Biochemist: Our target is a predicted transcriptional regulator from Oscillospiraceae, possibly just one domain of it, and our binder is a nanobody.

The target sequence is: MAFYKRIKDLREDSDKTQKEIADYLGTCYQYYAVYEKGKSEISFERAIMLADYYNVSLDYIAERTDNKMGMCPALSKEQSEFLNTYSRLSERDKRLISSLMNEMEQQK

The starting nanobody is: QVQLQESGGGLVQAGGSLRLSCAASGSISSILMTGWYRQAPGKEREFVAAIFSDGSTNYADSVKGRFTISRDNAKNTVYLQMNSLKPEDTAVYYCAVYKRGPGGLGYWGQGTQVTVSS

Co-folded model of the target and the binder:
């Protein structure tokens, strides 16, 4: 029987009661409580609902990754730092950087 | 985007019946669950009933046997038939939908008042 222990951690980290999550799932508190104890298997559809609620990936709930956003391609430190800096730029500056990169590539 | 419109609330004597309607419009093809929730004055909003895309239903213990949730796919409308109403059923009733995507239950109606007199 599949047991997804991270759903308890996600709930506790969000300061939500089992009743609040059961209400979201459209079920009663007692049915939800047995999912957290591993005494009943949560359905795939309800696991998707929980992923949507907590804004995490299904891979994270299934313990296929420790990254809440899911499995990511391996990136160098340089690549990761570039993307982090880029993501913080204004939309105007993102367009400027993209235009510069395109111009530089074409001059080769 | 999903827009939800509740209707059918009102004043009814204890033992009476009402049928609530929740009409959905907009991006409705991916709705996976429609639920009814209620909030009495001074209390937290609570689950009442839900119907899933596969037709299965769940009910809060306090309403089992008295309330029936159903769906008319041709009208994109979910109904809550409320029989044997009690004064403790007095609340604002909200419908809400879940569709896949970040945010969970992100679509709620404005609510409809149900008042059950003794």
């Amino acid at each position: 029987m599949a047991f997804y222990k991270r759903i308890k951690d996600l709930r506790e980290d969000s300061d939500k009661t089992q009743k609040e999550i059961a209400d979201y799932l459209g079920t009663c508190y007692q049915y939800y409580a047995v999912y957290e104890k591993g005494k009943s298997e949560i359905s795939f559809e309800r696991a998707i609902m929980l992923a949507d609620y907590y804004n995490v990936s299904l891979d994270y709930i299934a313990e296929r990754t420790d990254n809440k956003m899911g499995m990511c391609p391996a990136l160098s430190k340089e690549q990761s730092e570039f993307l982090n800096t880029y993501s913080r730029l204004s939309e105007r500056d993102k367009r400027l950087i993209s235009s510069l990169m395109n111009e530089m590539e074409q001059q080769k | 985007q999903v827009q939800l419109q509740e209707s059918g609330g009102g004043l009814v004597q204890a033992g009476g019946s009402l049928r609530l309607s929740c009409a959905a419009s907009g991006s409705i093809s991916s709705i996976l669950m429609t639920g009814w929730y209620r909030q009495a004055p001074g209390k937290e909003r609570e689950f009442v009933a839900a119907i899933f895309s596969d037709g299965s239903t769940n009910y809060a213990d306090s309403v089992k046997g008295r309330f029936t949730i159903s769906r008319d796919n041709a009208k994109n409308t979910v109904y809550l038939q409320m029989n044997s109403l009690k004064p403790e059923d007095t609340a604002v009733y909200y419908c809400a939908v879940y569709k896949r995507g970040p945010g969970g239950l992100g679509y709620w109606g404005q609510g409809t008042q149900v008042t059950v007199s003794s």

Where is the site?

Structural biologist: It centres on the target's Gly26, Thr27 and Cys28 loop, with helices presenting Asp23, Tyr24, Leu25, Glu45, Arg46, Met49, Asp52 and Tyr53. Numbering runs sequentially along each chain, without an antibody scheme. All structures and binding changes here are computed, not measured.

Biochemist: The first round puts threonine in place of the binder's Leu32, in CDR1, which grazes target Glu45. Is that a gain or a loss for binding?

Structural biologist: A predicted gain, so this becomes the reference, the best design so far, on which we build. Thr32 hydrogen-bonds to target Glu45, whose carboxylate probably prefers a hydroxyl to a hydrocarbon.

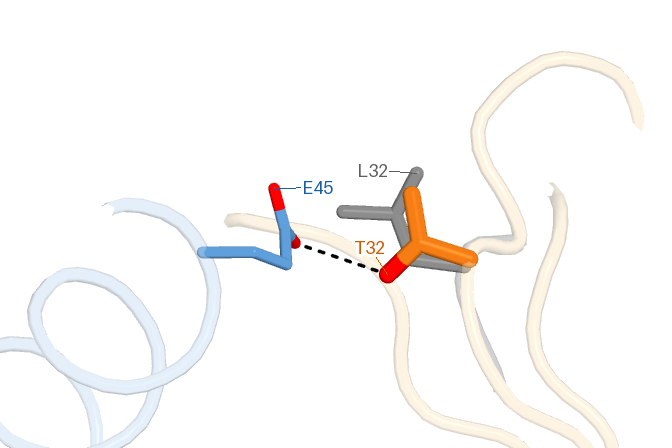
Threonine in place of Leu32 is shown by target Glu45, with the old side chain gray, the new orange and the target blue. Dashes in these pictures mark polar contacts in a single prediction; a bond that most other predictions lack is treated as absent in the text.

Biochemist: Next come histidine in place of Met33, which rests on target Gly26 and Met49, and threonine in place of CDR2's Asn58, which hydrogen-bonds to that glycine's backbone. True or false: they cost binding.

Structural biologist: True, predicted binding falls, and the reference stays. Thr58 keeps the bond and His33 bonds to the target's Tyr24 backbone, but the nanobody shifts and Thr32 loses its bond. Either mutation could be responsible.

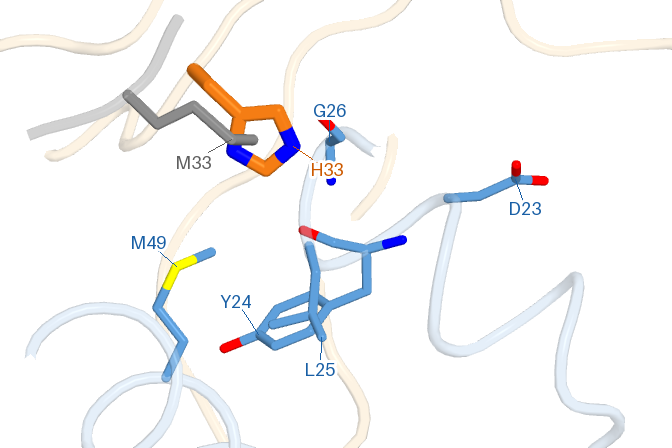
Histidine in place of Met33 is shown with target Tyr24, Gly26 and Met49.

Biochemist: Would isoleucine in place of Asn58, at that same backbone contact, be worth keeping?

Structural biologist: No, predicted binding declines sharply, and no reliable binding arrangement emerges. Isoleucine's side chain cannot hydrogen-bond, which probably matters beside exposed backbone.

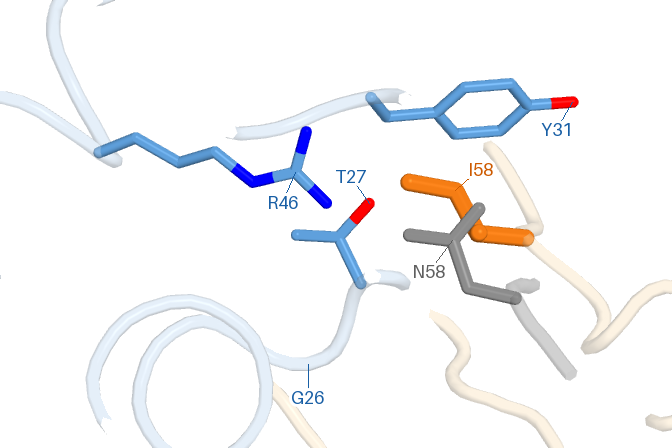
Isoleucine in place of Asn58 is shown with target Gly26 and Thr27.

Biochemist: Take aspartate in place of Asn58, plus glycine in place of CDR3's Tyr98, which lies against target Met49 and bonds to target Asp52. Does the binder hold differently?

Structural biologist: Yes, its predicted hold is far weaker, with no dependable placement. Burying a charge or removing the ring could each do harm.

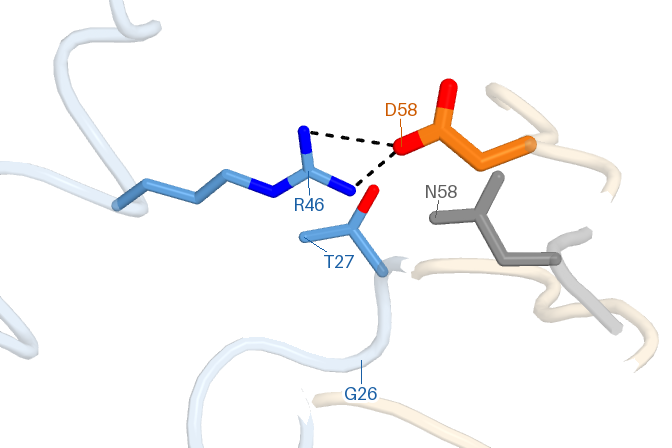
Aspartate in place of Asn58 is shown with target Gly26, Thr27 and Arg46.

Biochemist: Now leucine in place of CDR2's Asp54, which has no stable contact, and alanine in place of CDR3's Gly104, which brushes target Tyr24. Gain or loss?

Structural biologist: A predicted gain, and both enter the reference. Ala104 and Met33 settle against target Tyr24, and the binder's framework Arg45 makes a backbone hydrogen bond with target Lys19, despite their like charges. Thr32 loses its bond, and Met33 leaves target Met49. Alanine's methyl may help by covering the ring, while Leu54 finds no lasting partner, but their effects aren't separated.

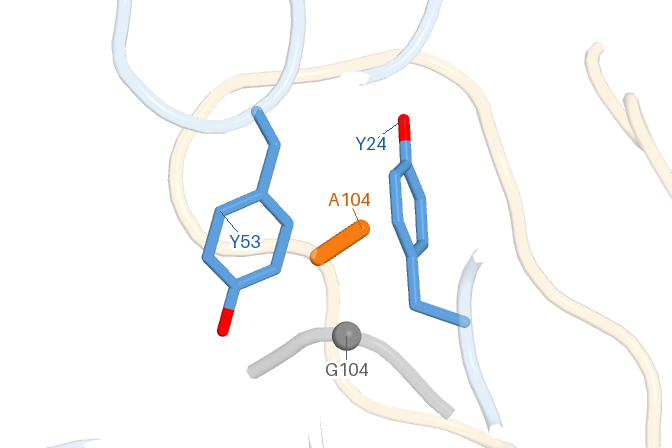
Alanine in place of Gly104 is shown with target Tyr24 and Tyr53, the old binder overlaid on the new pose.

Biochemist: Our Tyr98 now rests on target Asp23 and Tyr24. True or false: glutamine in its place costs binding.

Structural biologist: True, the predicted loss is large, and no convincing complex forms. Glutamine probably cannot replace the ring's broad packing surface.

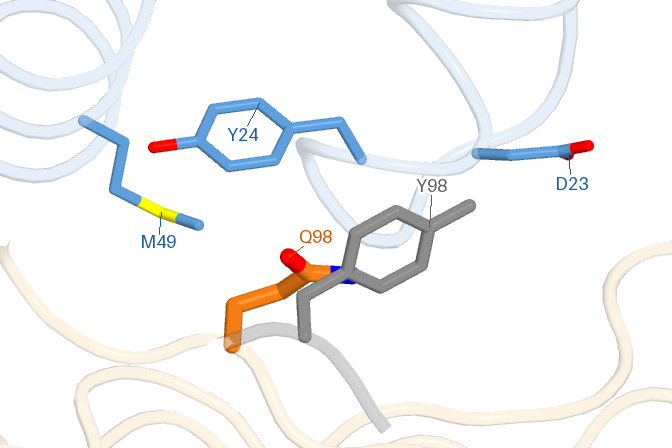
Glutamine in place of Tyr98 is shown with target Asp23, Tyr24 and Met49.

Biochemist: Consider tyrosine in place of CDR2's Phe52, which sits on target Leu25 and Met49, with lysine in place of CDR3's Leu105, which skims target Lys16. Worth keeping?

Structural biologist: Yes, predicted binding improves, and both join the reference. Tyr52 retains the packing and adds hydrogen bonds to the target's Arg46 and its Leu25 and Gly26 backbone. Lys105 has no persistent contact. The hydroxyl is a plausible cause, though lysine may contribute.

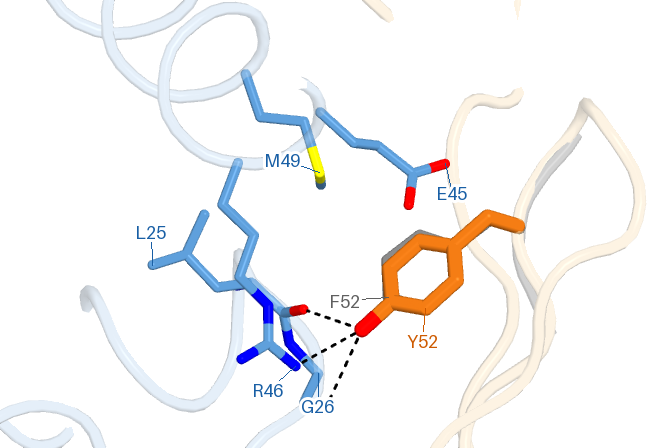
Tyrosine in place of Phe52 is shown with target Leu25, Gly26, Arg46 and Met49.

Biochemist: Does the hold change with methionine in place of that Tyr52, and tyrosine in place of nearby Ser56, which hydrogen-bonds to target Glu45?

Structural biologist: Yes, it is predicted to loosen greatly. Both merely graze target Glu45, with Met52 also brushing target Leu25. The lost hydrogen bonds are a likely cause.

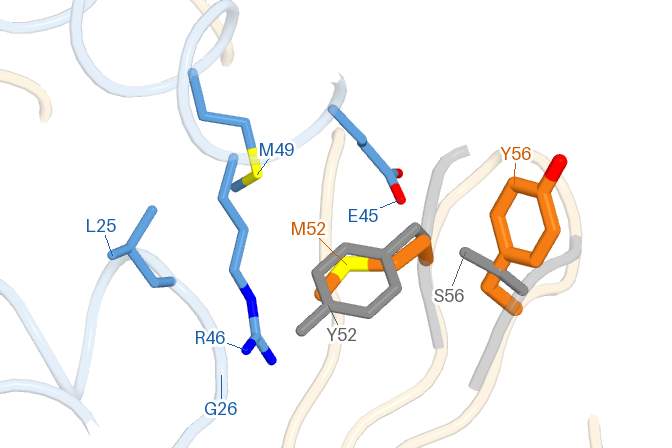
Methionine in place of Tyr52 and tyrosine in place of Ser56 are shown with target Leu25 and Glu45.

Biochemist: Is histidine in place of Asn58, the partner of target Gly26, a gain or a loss?

Structural biologist: A large predicted loss, leaving the binder's placement uncertain. Histidine can hydrogen-bond, but its ring may fit poorly against this loop.

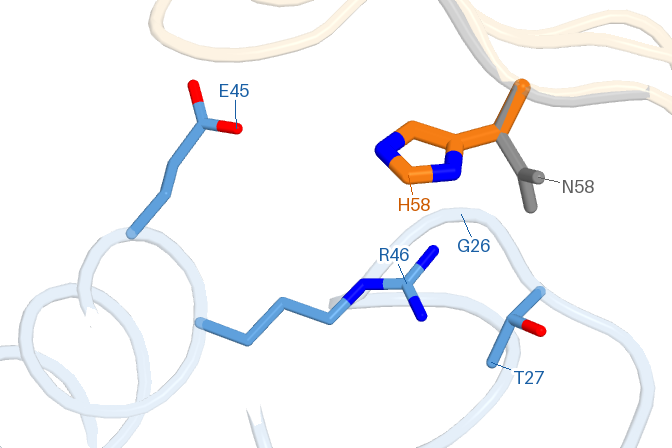
Histidine in place of Asn58 is shown with target Gly26 and Thr27, the variant overlaid on the earlier pose.

Biochemist: True or false: valine in place of Met33, which lies against target Gly26, costs binding.

Structural biologist: True, and heavily, in the prediction. Val33 contacts target Met49 instead, while Asn58 gains a bond to target Thr27. A short, branched side chain may be unable to follow the surface as methionine does.

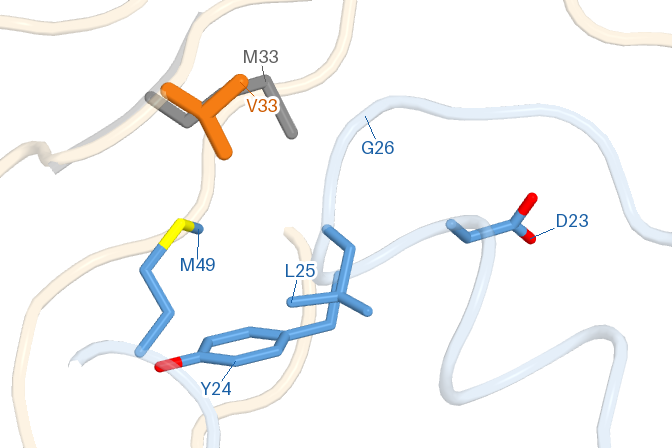
Valine in place of Met33 is shown with target Gly26 and Met49.

Biochemist: Suppose histidine in place of Asn58 comes with proline in place of CDR3's Gly103, whose backbone bonds to that of target Tyr53. Worth adopting?

Structural biologist: No, predicted binding drops steeply. His58 moves from the loop to target Met49, Pro103 meets target Ser14 and Tyr53, and Ala104 takes over the backbone bond. Histidine alone already fares badly, so proline's share is unclear.

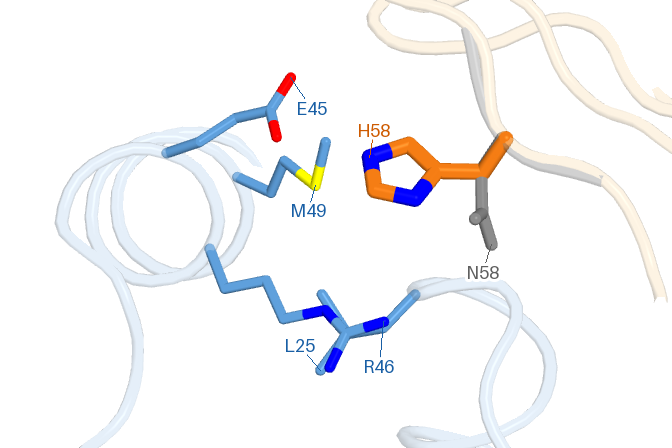
Histidine in place of Asn58 is shown with target Arg46 and Met49, the old binder overlaid on the new pose.

Biochemist: What about leucine in place of Thr32, now without a steady partner, and phenylalanine in place of Tyr52, which bonds to the target's backbone and Arg46? Any difference in hold?

Structural biologist: Yes, the modelled hold is much weaker. Leu32 reaches target Met49, and Phe52 keeps the ring's packing without its hydrogen bonds. That suggests the hydroxyl matters, though leucine may also hurt.

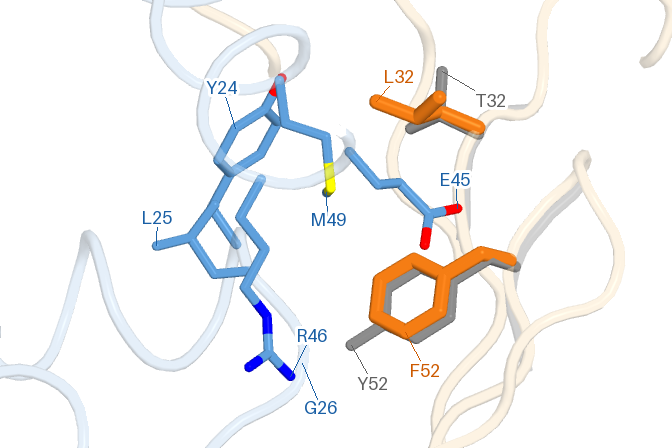
Phenylalanine in place of Tyr52 and leucine in place of Thr32 are shown with target Leu25, Arg46 and Met49.

Biochemist: And aspartate in place of Tyr52, whose ring covers target Leu25 and Met49: gain or loss?

Structural biologist: A large computed loss, with no trustworthy pose. Aspartate is probably too short and too polar for that hydrophobic patch.

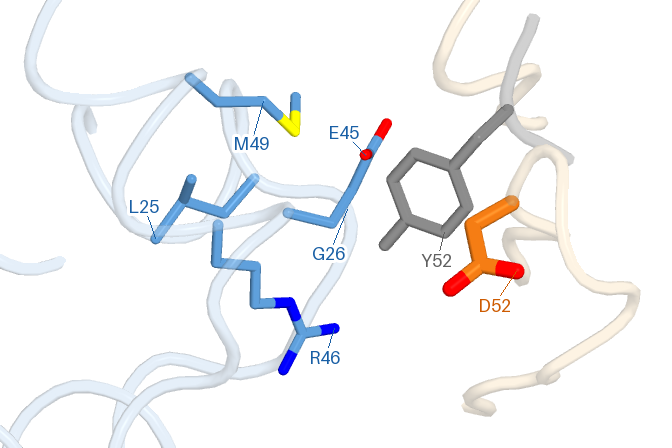
Aspartate in place of Tyr52 is shown with target Leu25, Glu45 and Met49.

Biochemist: Take tyrosine in place of Asn58 and glutamine in place of Ala104, which contact target Gly26 and Tyr24 respectively. True or false: binding suffers.

Structural biologist: True, predicted binding is far poorer. Tyr58 lies against target Arg46 and Gln104 against target Tyr53. Both may be too bulky to preserve the earlier contacts.

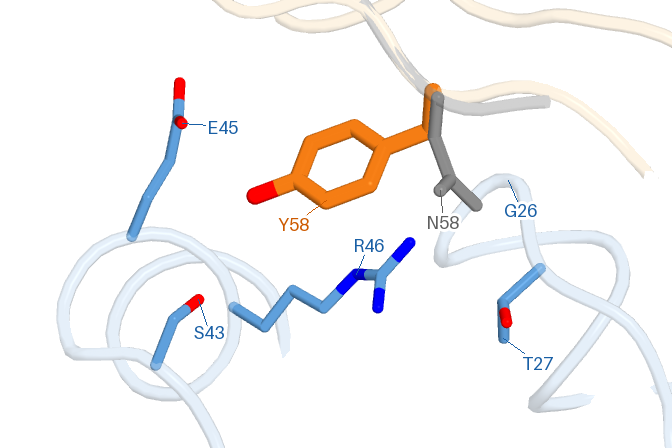
Tyrosine in place of Asn58 is shown with target Gly26 and Arg46.

Biochemist: Would we keep leucine in place of Met33, beside target Gly26, together with phenylalanine in place of the hydrogen-bonding Tyr52?

Structural biologist: No, predicted binding declines. Leu33 only skims the target, and Phe52 again packs without bonding. The decline is milder than with the earlier phenylalanine pairing, so the accompanying mutation seems to matter too.

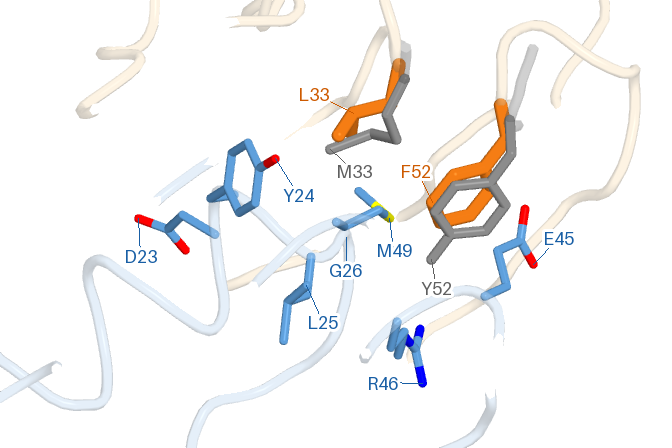
Phenylalanine in place of Tyr52 and leucine in place of Met33 are shown with target Leu25, Gly26 and Met49.

Biochemist: Does the hold change with arginine in place of Tyr52, the partner of target Arg46, and phenylalanine in place of CDR3's Pro102, which touches target Asn55?

Structural biologist: Yes, it is predicted to weaken greatly. Arg52 rests on target Glu45 and Met49, and Phe102 on target Tyr54 and Asn55. That packing apparently cannot make up for tyrosine's bonds, although neither mutation is isolated.

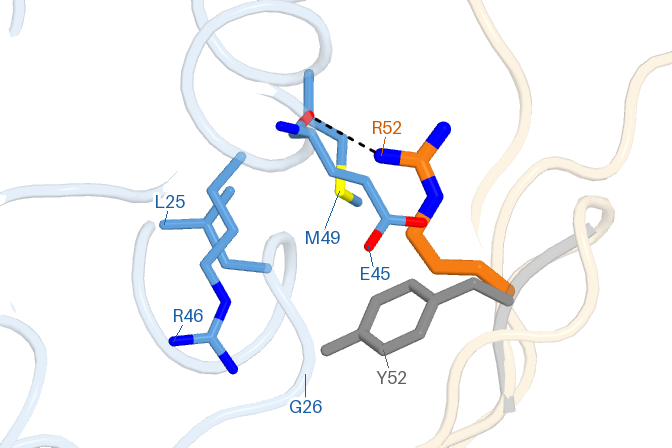
Arginine in place of Tyr52 is shown with target Glu45, Arg46 and Met49.

Biochemist: Is leucine in place of Tyr98, against target Asp23 and Tyr24, a gain or a loss?

Structural biologist: A large predicted loss, without a settled placement. Since glutamine also fares badly, the position probably needs tyrosine's shape more than simple polarity or hydrophobicity.

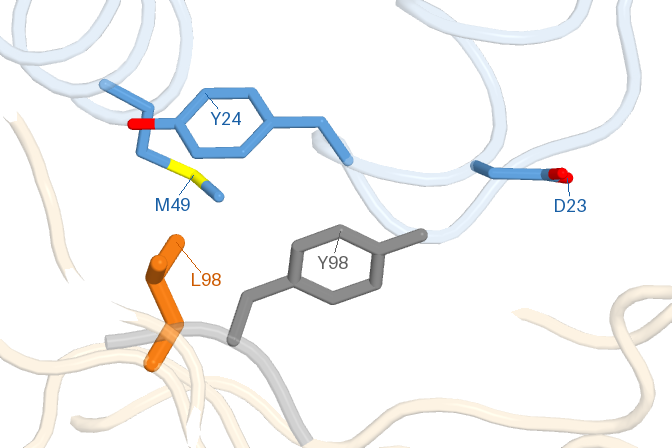
Leucine in place of Tyr98 is shown with target Asp23 and Tyr24.

Biochemist: Consider leucine in place of Tyr52 and isoleucine in place of Tyr98, whose rings cover target Leu25 and Tyr24 respectively. True or false: this costs binding.

Structural biologist: True, predicted binding falls sharply. Leu52 moves to target Glu45 and Arg46, Ile98 meets target Tyr24 and Met49, and Asn58 loses its backbone bond. The tyrosines may help keep the binder aligned on the loop.

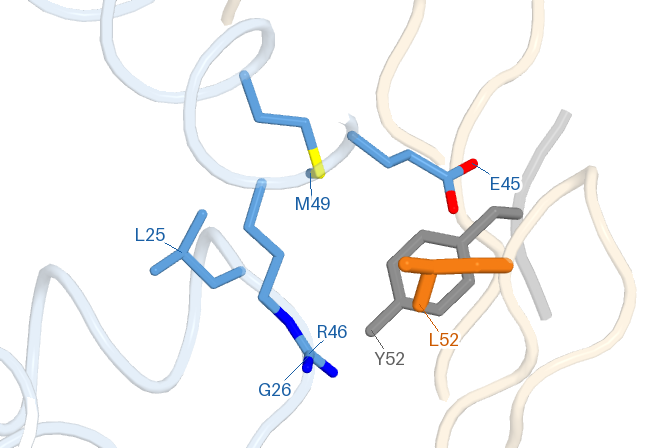
Leucine in place of Tyr52 is shown with target Leu25, Glu45 and Arg46.

Biochemist: Which design comes out best?

Structural biologist: The reference carrying Thr32, Tyr52, Leu54, Ala104 and Lys105. Its predicted binding is far better than the start's, with moderate confidence in the interface.

Its sequence is: QVQLQESGGGLVQAGGSLRLSCAASGSISSITMTGWYRQAPGKEREFVAAIYSLGSTNYADSVKGRFTISRDNAKNTVYLQMNSLKPEDTAVYYCAVYKRGPGAKGYWGQGTQVTVSS

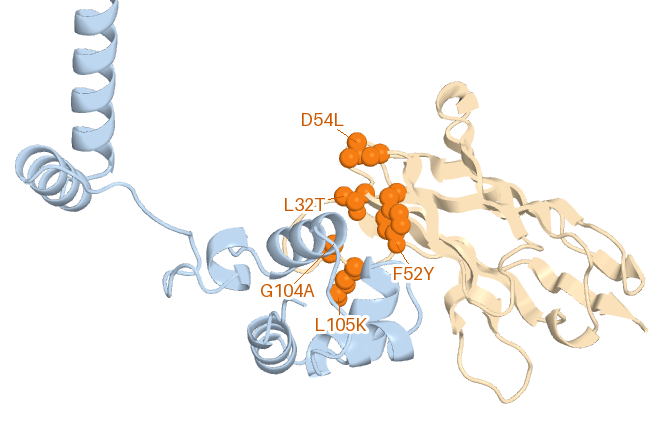
The final complex is shown with the target pale blue, the binder pale orange and side chains that differ from the start as orange spheres.

Biochemist: So what does this target want from a binder?

Structural biologist: The predictions favor hydrogen bonds to the target's backbone around Gly26, supplied by the binder's compact Asn58 and by Tyr52, whose ring also covers target Leu25 and Met49. They favor flexible Met33 against that loop, and aromatic Tyr98 with small Ala104 against target Tyr24. The binder's framework Tyr37, Arg45 and Phe47 add contacts, though no mutation tests them. Threonine beats leucine at binder position 32, even though its hydrogen bond doesn't persist, while contacts offer no clear role for Leu54 or Lys105.

In the binder, the predictions argue against replacing the tyrosine at 52 or 98, shortening Met33 to valine, or putting a hydrophobic or ring-shaped side chain at 58.